# A tryptophan loop and an acidic helix: minibinders for a TetR regulator

A tryptophan sits in a loop near the target's C-terminus, its broad aromatic ring next to a proline. Together with a helix bearing several acidic side chains, it forms the site explored here. The target is a TetR family transcriptional regulator from Alphaproteobacteria, and its partner is a three-helix minibinder of 91 residues. All structures and binding outcomes here are computed, not measured.

Target sequence: MTDQLAKRRRGAVLEEVLLEAAWTELAAHGYSDFTMESVAKRAGASRPVIYRRWPTRVSLAAAAISHYVKANPLSVADMGGVRDELCLLLRKFADRAPPRLMRLLFEMTDDMAAAQDNFTHERFPQDALEAIIDRGVARGEIDPARLTPRIIYAPVSLVQHEIAVTAKQITDQAIHEIVDQIFMPLVRPARPAEPWAGRPALKPTAGSSKPTTK

Starting binder: MEEMTEAGKRRRRYRKQSPKLARLLQELRRAVEEGVDEETVERVELLRREILDIADRMEYEYGPDPVVAYARRKVAELMAEEEEKRRRARR

Structure prediction before any mutation:
């Protein structure tokens, strides 16, 4: 019990050290200068220790990015409006990694899928985006009938693509254009719904699911 | 000092209920993400009931409503996700 538990704990601490070292190398030098040797040197480990866990440079880079993303989740508080909330989320998403790394993520989509099945939260800030969407629907800013996965994730994908193509950090103006000219027009109700206006007072007759209807 | 109109009273109630649904949906998603231990599963069920209770009241008061329909769909999706996690945890 104690010996096997100590080995597992030691292995988990080693993996964290290796992944943090890998992230530091990626962030400082980009993918082209990222080597197993430089990660091993930074972590104080041998190359065979790394290769046993991540057989390729791509798999190590993907694991390091996944580790960093899990340690640094994105969130956006209720700011009263989808437009401002989404702009802030996109700014935070863009600033989380240097442009060289954002380009790498875009180009490595197939390699990351092959190296690790765990894309759950790594590519997109799904929880924060879903919260913004939920609030937008509740405020009447978003027509939920217009939501498709392509529409929901388009802003994050456009930010990622622009950074990858230009190799520069995306500007606030570009973020505002994505939100104001693409996302908001796609999800905004054609006519504002005001369900409290114009409806007759509900009678004490059949409710939705209440047993008063027999 | 003047009494609100019936439309104004309905608007005020809607403006309270609708954001509460959004907040509870966020709480439900967080609870589903936290895991499948017995305490978490019980909290997920309490949140589901509260959300659906509000949805039922809103549907009674306002008739068909896109926010209510959205909330019901999101609950169904999250409960399916919770059940999937529980099934995998039994391995």

Each candidate is made from, and compared with, the best design so far, called the incumbent. Residues numbered above 100 belong to the target, and all others mentioned belong to the binder.

## The acidic face of the target helix

Does L25K strengthen the binder's hold on the target?

Result: Yes, predicted binding is far stronger. Leu25, on binder helix 1, rests against the target's Asp134. Lysine keeps that contact and adds salt bridges to Glu130 and Asp134, so the likely benefit is a positive charge placed between two carboxylates. Elsewhere, the binder's Arg15 gains contact with Trp196 and a hydrogen bond to the Arg139 backbone, while Ala22 and Val67 lose some packing. L25K is carried forward.

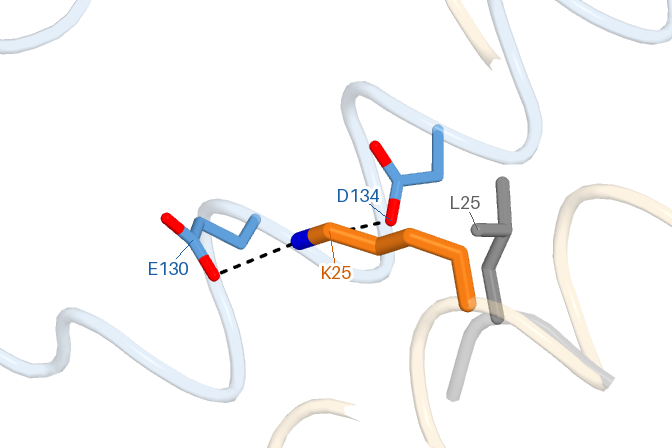
L25K beside Glu130 and Asp134, with the old side chain in gray, the new one in orange and target residues in blue. Here and below, any dashes link polar atoms that lie close in one sampled model; only those that persist from model to model count as bonds in the text.

Would E33R make the binder engage the target any differently?

Result: Yes, it is predicted to bind more weakly. Glu33 on helix 1 lies near the like-charged Asp127, and arginine turns that pairing into a salt bridge. However, the binder shifts. Although Arg10 and Arg29 find new partners, Lys25 loses its bridge to Glu130, and Arg15 lets go of Arg139 and Trp196. Those losses may outweigh the local gain, and the L25K design stays.

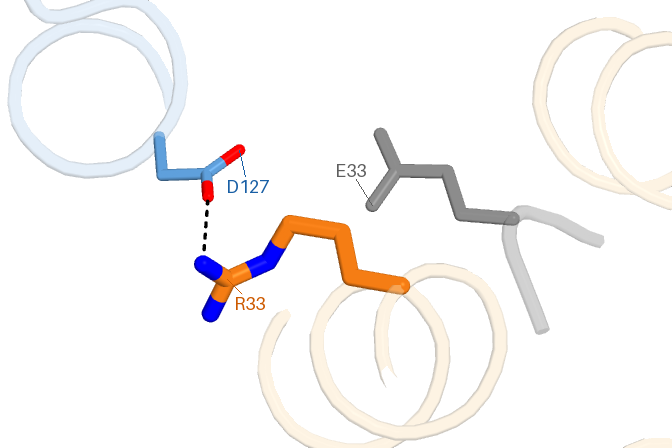
E33R beside the target's Asp127.

Is R29A positive, negative or neutral for affinity?

Result: Negative, by prediction. Arg29 on helix 1 lies against Glu130 and forms a salt bridge with it. Alanine, short and uncharged, keeps no lasting contact with the target, which probably explains the drop. The hydrogen bond from Arg15 to Arg139 also disappears. The incumbent keeps Arg29.

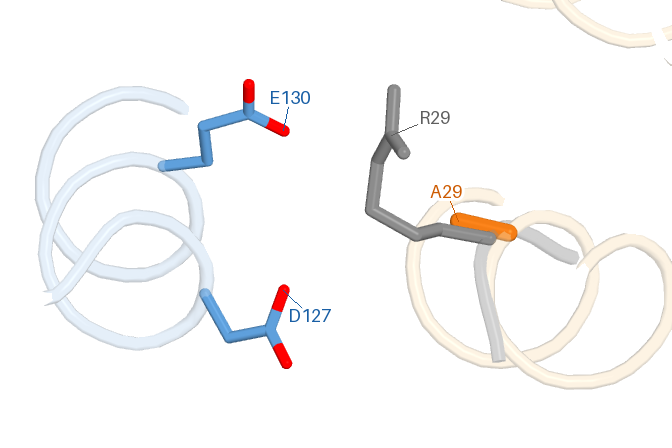
R29A near the target's Asp127 and Glu130.

## The target's C-terminal tail

Does K25L+Y60D give the target a stronger partner than the incumbent?

Result: Yes, a stronger partner is predicted. Position 25 returns to leucine, giving up its salt bridges but still touching Asp134. On helix 2, Tyr60 had packed against Leu202, whereas Asp60 only grazes Gly207 and Ser208. The binder repositions, bringing Arg10 to Ala201 and Arg11 into a salt bridge with Glu194, at the expense of contacts from Tyr14 and Arg15.

Since lysine alone was much preferred at position 25, Y60D is the likelier source of the gain, though it is never tested alone and its faint contacts offer little explanation. Both substitutions are carried forward.

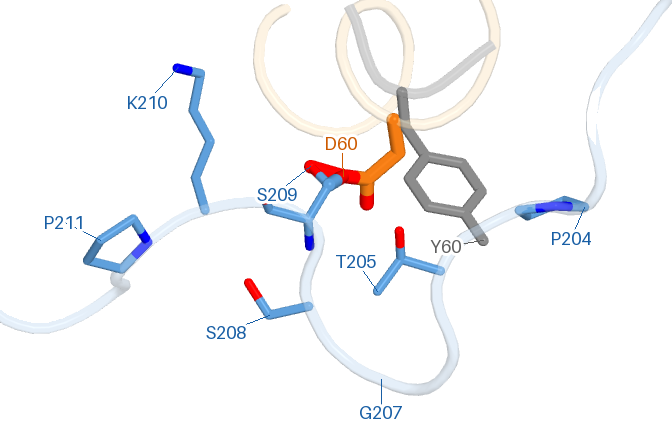
Y60D alongside target tail residues including Gly207, Ser208 and Lys210.

How does R11N+Y14I affect recognition of the target?

Result: Predicted recognition suffers greatly. In the incumbent, Arg11 and Tyr14 on helix 1 both lie against Glu194 and Trp196, and Arg11 pairs its charge with Glu194. The candidate cannot be placed reliably on the target, so its contacts are unknown. Losing a long cation and an aromatic ring plausibly leaves the tryptophan poorly covered, but the two effects cannot be separated. Neither substitution is kept.

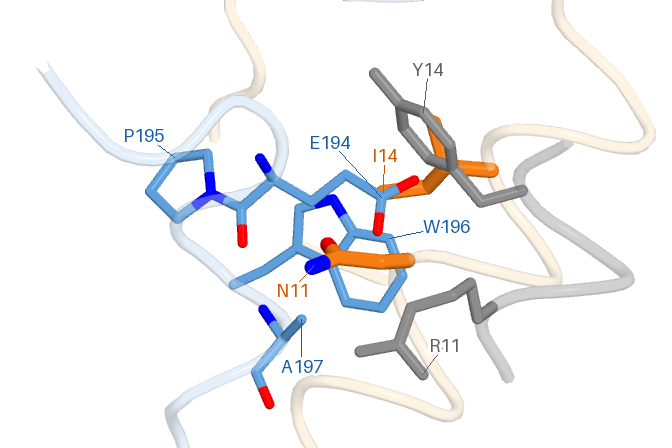
R11N+Y14I overlaid on the incumbent's pose, near the target's Glu194, Pro195 and Trp196.

Does the R11H+R15Y candidate bind more or less avidly than the incumbent?

Result: Far less avidly, according to the prediction. Both helix 1 arginines form salt bridges with Glu194 in the incumbent, and no dependable binding arrangement emerges without them. Histidine is mostly neutral and tyrosine is uncharged, so their rings probably cannot replace that attraction. The arginines stay.

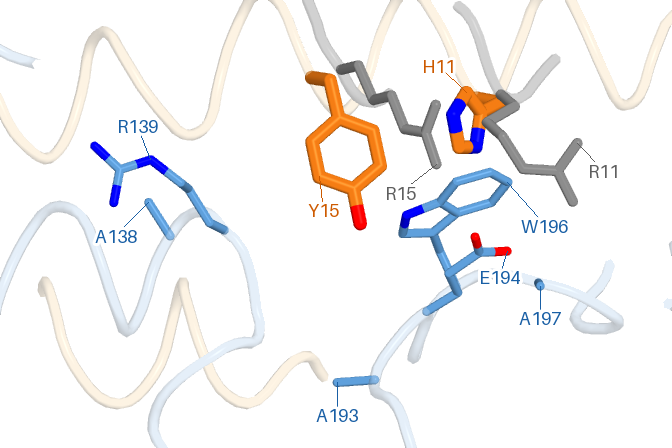
R11H+R15Y with the target's Arg139, Glu194 and Trp196.

## Around Asp134

Does A22L+R29A tighten the binder's grip?

Result: No, computed binding is far weaker. Ala22 on helix 1 fits against Asp134 and Arg135, while Arg29 now bridges both Glu130 and Asp134. Where the candidate would sit is uncertain. R29A has already proved unfavorable alone, and leucine may add crowding where a methyl group fitted, although this pair cannot establish that. The incumbent stands.

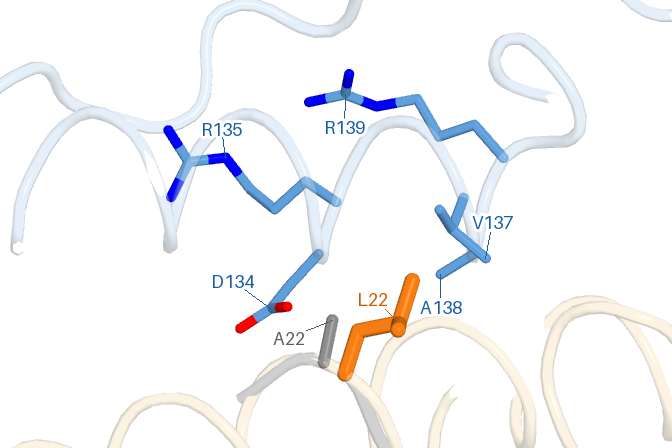
A22L overlaid on the incumbent's pose, near the target's Asp134, Arg135 and Ala138.

Would S18A+E33R change how strongly the binder binds?

Result: Yes, it is expected to bind more strongly. On helix 1, Ala18 keeps the packing that serine made against Ala138 but gives up a hydrogen bond to its backbone. Arg33 replaces the repulsion near Asp127 with salt bridges to both Asp127 and Glu130. As the binder shifts, Tyr14 regains Pro195, while Arg10 leaves Ala201 and Arg11 leaves Glu194.

E33R was unfavorable earlier, when it bridged only Asp127. The difference could come from Ala18, from Asp60, or from no longer having Lys25 competing for the same acidic patch. Neither substitution can take sole credit, and both enter the incumbent.

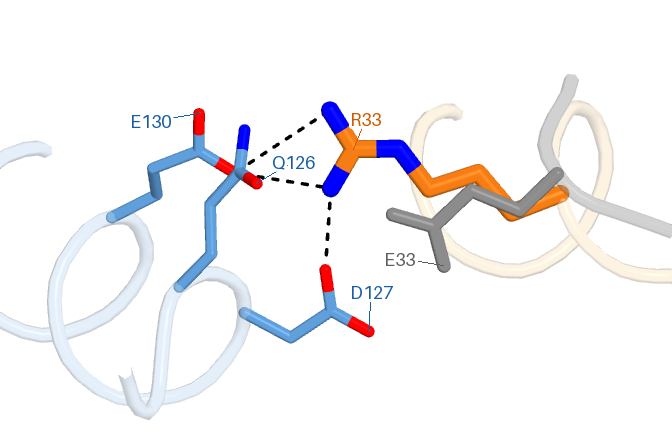
E33R with the target's Gln126, Asp127 and Glu130.

Is L25Y+R29N positive, negative or neutral for affinity?

Result: Strongly negative in the prediction. Tyr25 touches Asp134 as leucine did, but Asn29 merely brushes Asp127 and loses arginine's bridges to Glu130 and Asp134. Ala22 also loses its packing, and Arg33 its bridge to Glu130. The binder's Lys74 picks up Glu130 and Asp134, apparently without making up the deficit. The loss of Arg29 is a plausible cause, though tyrosine's bulk may contribute. The pair is dropped.

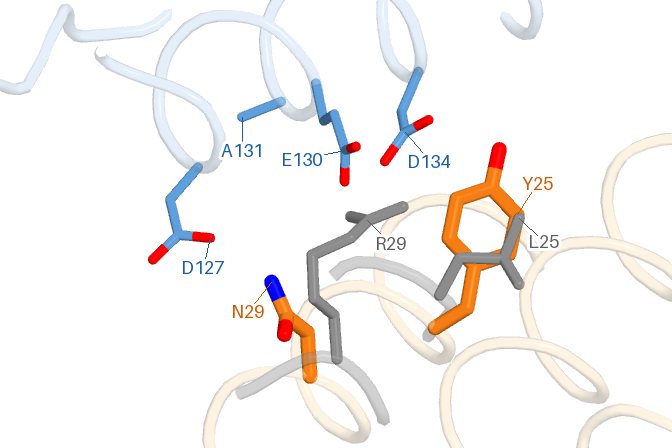
L25Y+R29N facing the target's Asp127, Glu130, Ala131 and Asp134.

Does Y70L make the binder a stronger partner?

Result: No, a far weaker one is predicted. Tyr70 on helix 3 packs against Asp134, Val137 and Pro144, and it also hydrogen bonds to Asp134. The leucine candidate yields no trustworthy placement. Leucine is hydrophobic but has neither the flat ring nor the hydroxyl, and this partly polar, partly nonpolar patch may need both. Tyr70 is retained.

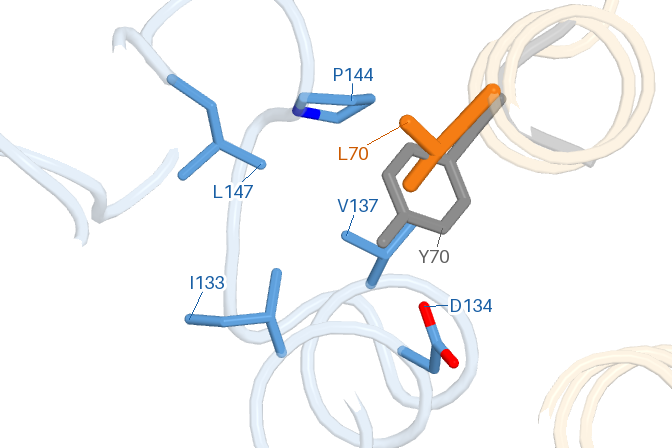
Y70L overlaid on the incumbent's pose, among the target's Asp134, Val137 and Pro144.

## Beside Pro195 and Trp196

What does R15K+Y62F do to recognition?

Result: Predicted recognition is essentially unchanged. Arg15 on helix 1 only skims Trp196 in this incumbent, and lysine settles more fully against it. On helix 2, Phe62 keeps tyrosine's contact with Trp196 but loses Pro195. Preserving the charge at one position and the ring at the other may be enough. The incumbent stays.

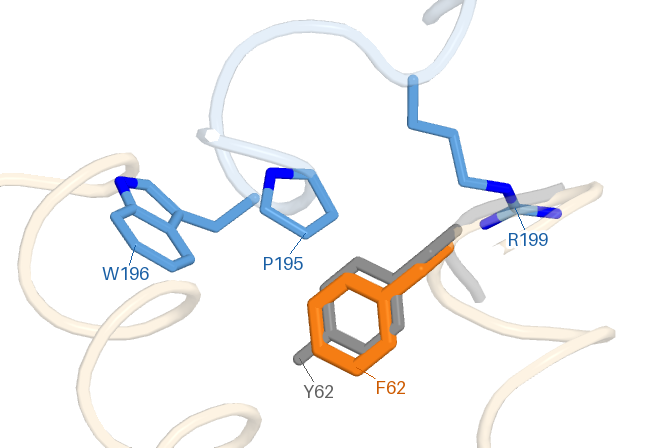
Y62F beside the target's Pro195, Trp196 and Arg199.

Does Y62F+R73L bind more or less avidly than the incumbent?

Result: About equally avidly, as modelled. Phe62 again holds Trp196 and releases Pro195. Arg73 on helix 3 has only a glancing contact with Pro144, and leucine has no consistent one, so there seems little to lose. Two level outcomes with Y62F suggest that this hydroxyl is dispensable. Neither substitution is adopted.

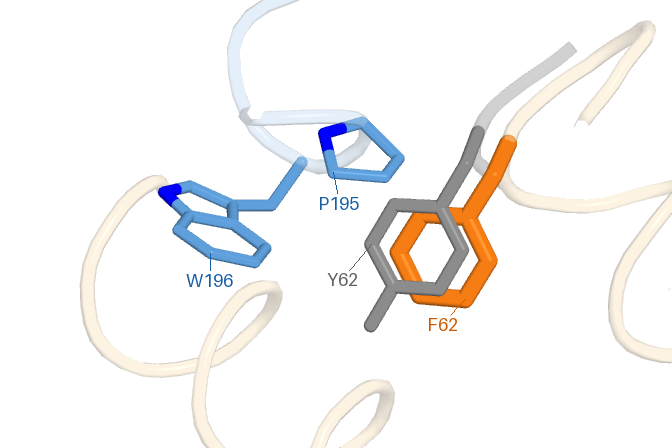
Y62F with the target's Pro195 and Trp196.

Does A7K+D65L strengthen the hold on the target?

Result: No, predicted binding stays roughly where it was. Position 7 on helix 1 hardly reaches Trp196 as either alanine or lysine. In the binder loop before helix 3, Leu65 packs against Pro195, which aspartate only grazed. That added nonpolar contact brings no evident benefit in this pair, and the incumbent is unchanged.

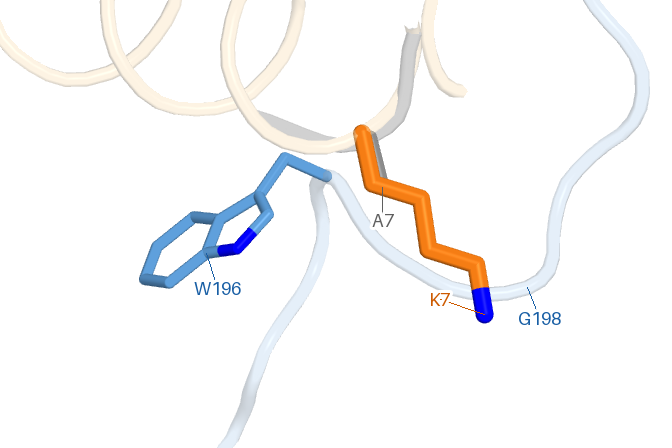
A7K near the target's Trp196 and Gly198.

## Along binder helix 1 and across to helix 3

Would Q26N make any difference to binding?

Result: No, essentially none is predicted. Gln26 on helix 1 rests on Ala131. Asparagine carries the same amide on a shorter stem and makes only light contact with Ala131 and Asp134. The original packing therefore seems to contribute little. Gln26 remains.

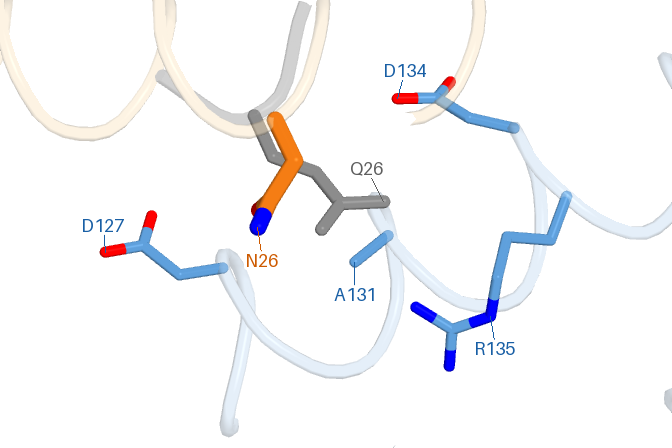
Q26N near the target's Ala131 and Asp134.

Is R29I positive, negative or neutral for affinity?

Result: Negative, by a wide predicted margin. Arg29 lies along Glu130 and bridges it and Asp134, whereas the isoleucine candidate finds no convincing position on the target. A branched hydrocarbon cannot pair with either carboxylate. Taken with R29A, this suggests that the position needs reach and positive charge, which hydrophobic bulk does not supply. Arg29 stays.

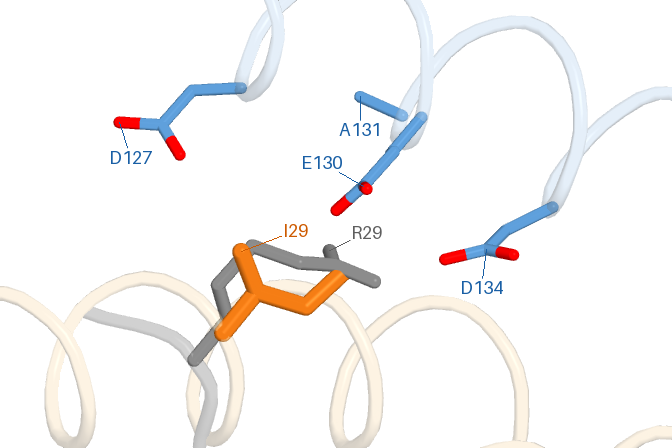
R29I facing the target's Asp127, Glu130 and Asp134.

Does L25E+P66D offer the target a stronger partner?

Result: No, the computed partner is much weaker. In the incumbent, Leu25 touches Asp134, and Pro66 at the start of helix 3 meets Pro144. The candidate's placement is too uncertain to assign contacts. Glu25 would probably be repelled by the acidic helix, consistent with the earlier gain from lysine, while Asp66 would put a charge into a nonpolar contact. Either could be responsible, and both are rejected.

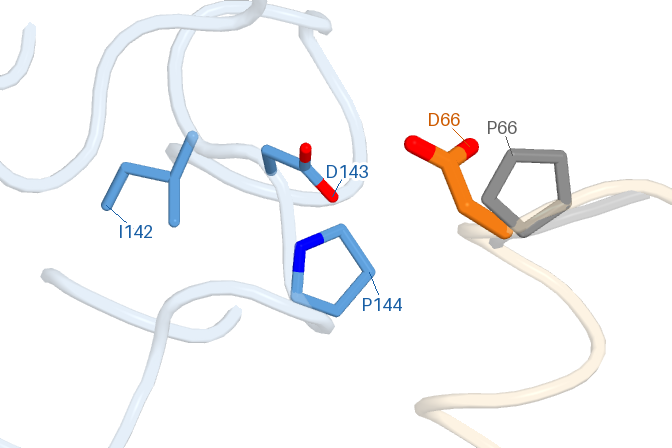
P66D overlaid on the incumbent's pose, beside the target's Ile142, Asp143 and Pro144.

How does Y14L+R73M affect recognition?

Result: Recognition is predicted to suffer. Tyr14 on helix 1 covers Pro195 and Trp196, but leucine maintains no target contact. Neither does Met73, which replaces an arginine that scarcely reached Pro144. The binder shifts, and both Arg10 and Tyr62 lose Trp196. Because an earlier pair tolerated a change at position 73, the missing ring at 14 is the likelier cause. The incumbent holds.

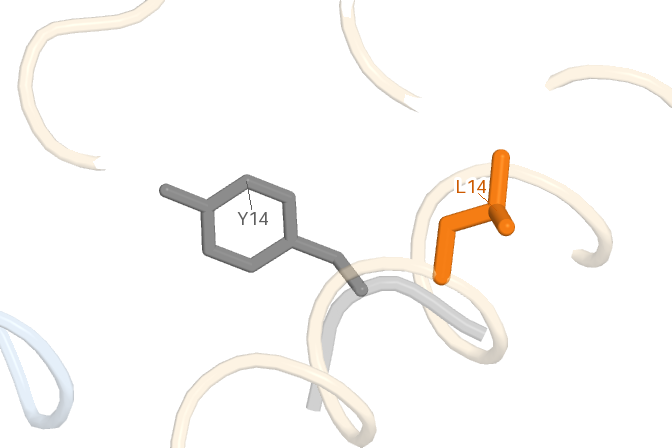
Y14L with the earlier binder overlaid on the new pose, and no target residue near enough to draw.

## The whole interface

The best design is the one that emerges from S18A+E33R. It differs from the start by S18A+E33R+Y60D, has a confidently modelled interface, and is predicted to bind far better than the starting binder.

Final binder: MEEMTEAGKRRRRYRKQAPKLARLLQELRRAVREGVDEETVERVELLRREILDIADRMEDEYGPDPVVAYARRKVAELMAEEEEKRRRARR

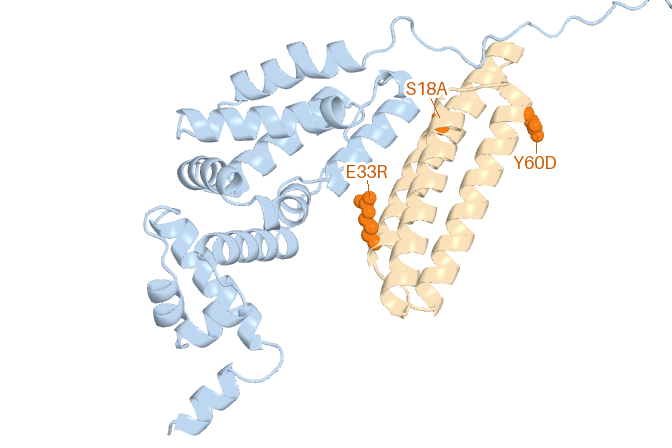
The final complex, with the target in pale blue, the binder in pale orange and the S18A+E33R+Y60D side chains as orange spheres.

The predictions favor long, positively charged side chains facing the target's Asp127, Glu130 and Asp134. Arg29 is the clearest case. Lys25 helps on the starting design, though the best design has leucine there, and Arg33 features in a gain only alongside Ala18, Leu25 and Asp60. A new salt bridge thus needs judging together with whatever moves around it.

They also favor aromatic rings: Tyr70 against Asp134, Val137 and Pro144, Tyr14 against Pro195 and Trp196, and either tyrosine or phenylalanine at 62. Arg10 and Arg11 complete the packing around the tryptophan. Compact, nonpolar Ala18, Ala22, Pro66 and Val67 fit the helical part of the site, although none is tested alone, and Asp60 appears preferable to tyrosine for reasons the contacts leave unclear. Positions 7, 26, 65 and 73 seem tolerant of the changes tried.

The predictions argue against short or uncharged residues at 29, and against trading the rings at 14 and 70 for aliphatic side chains. On the less certain evidence of paired substitutions, they also discourage removing the positive charges at 11 and 15, adding bulk at 22, and placing acids at 25 and 66.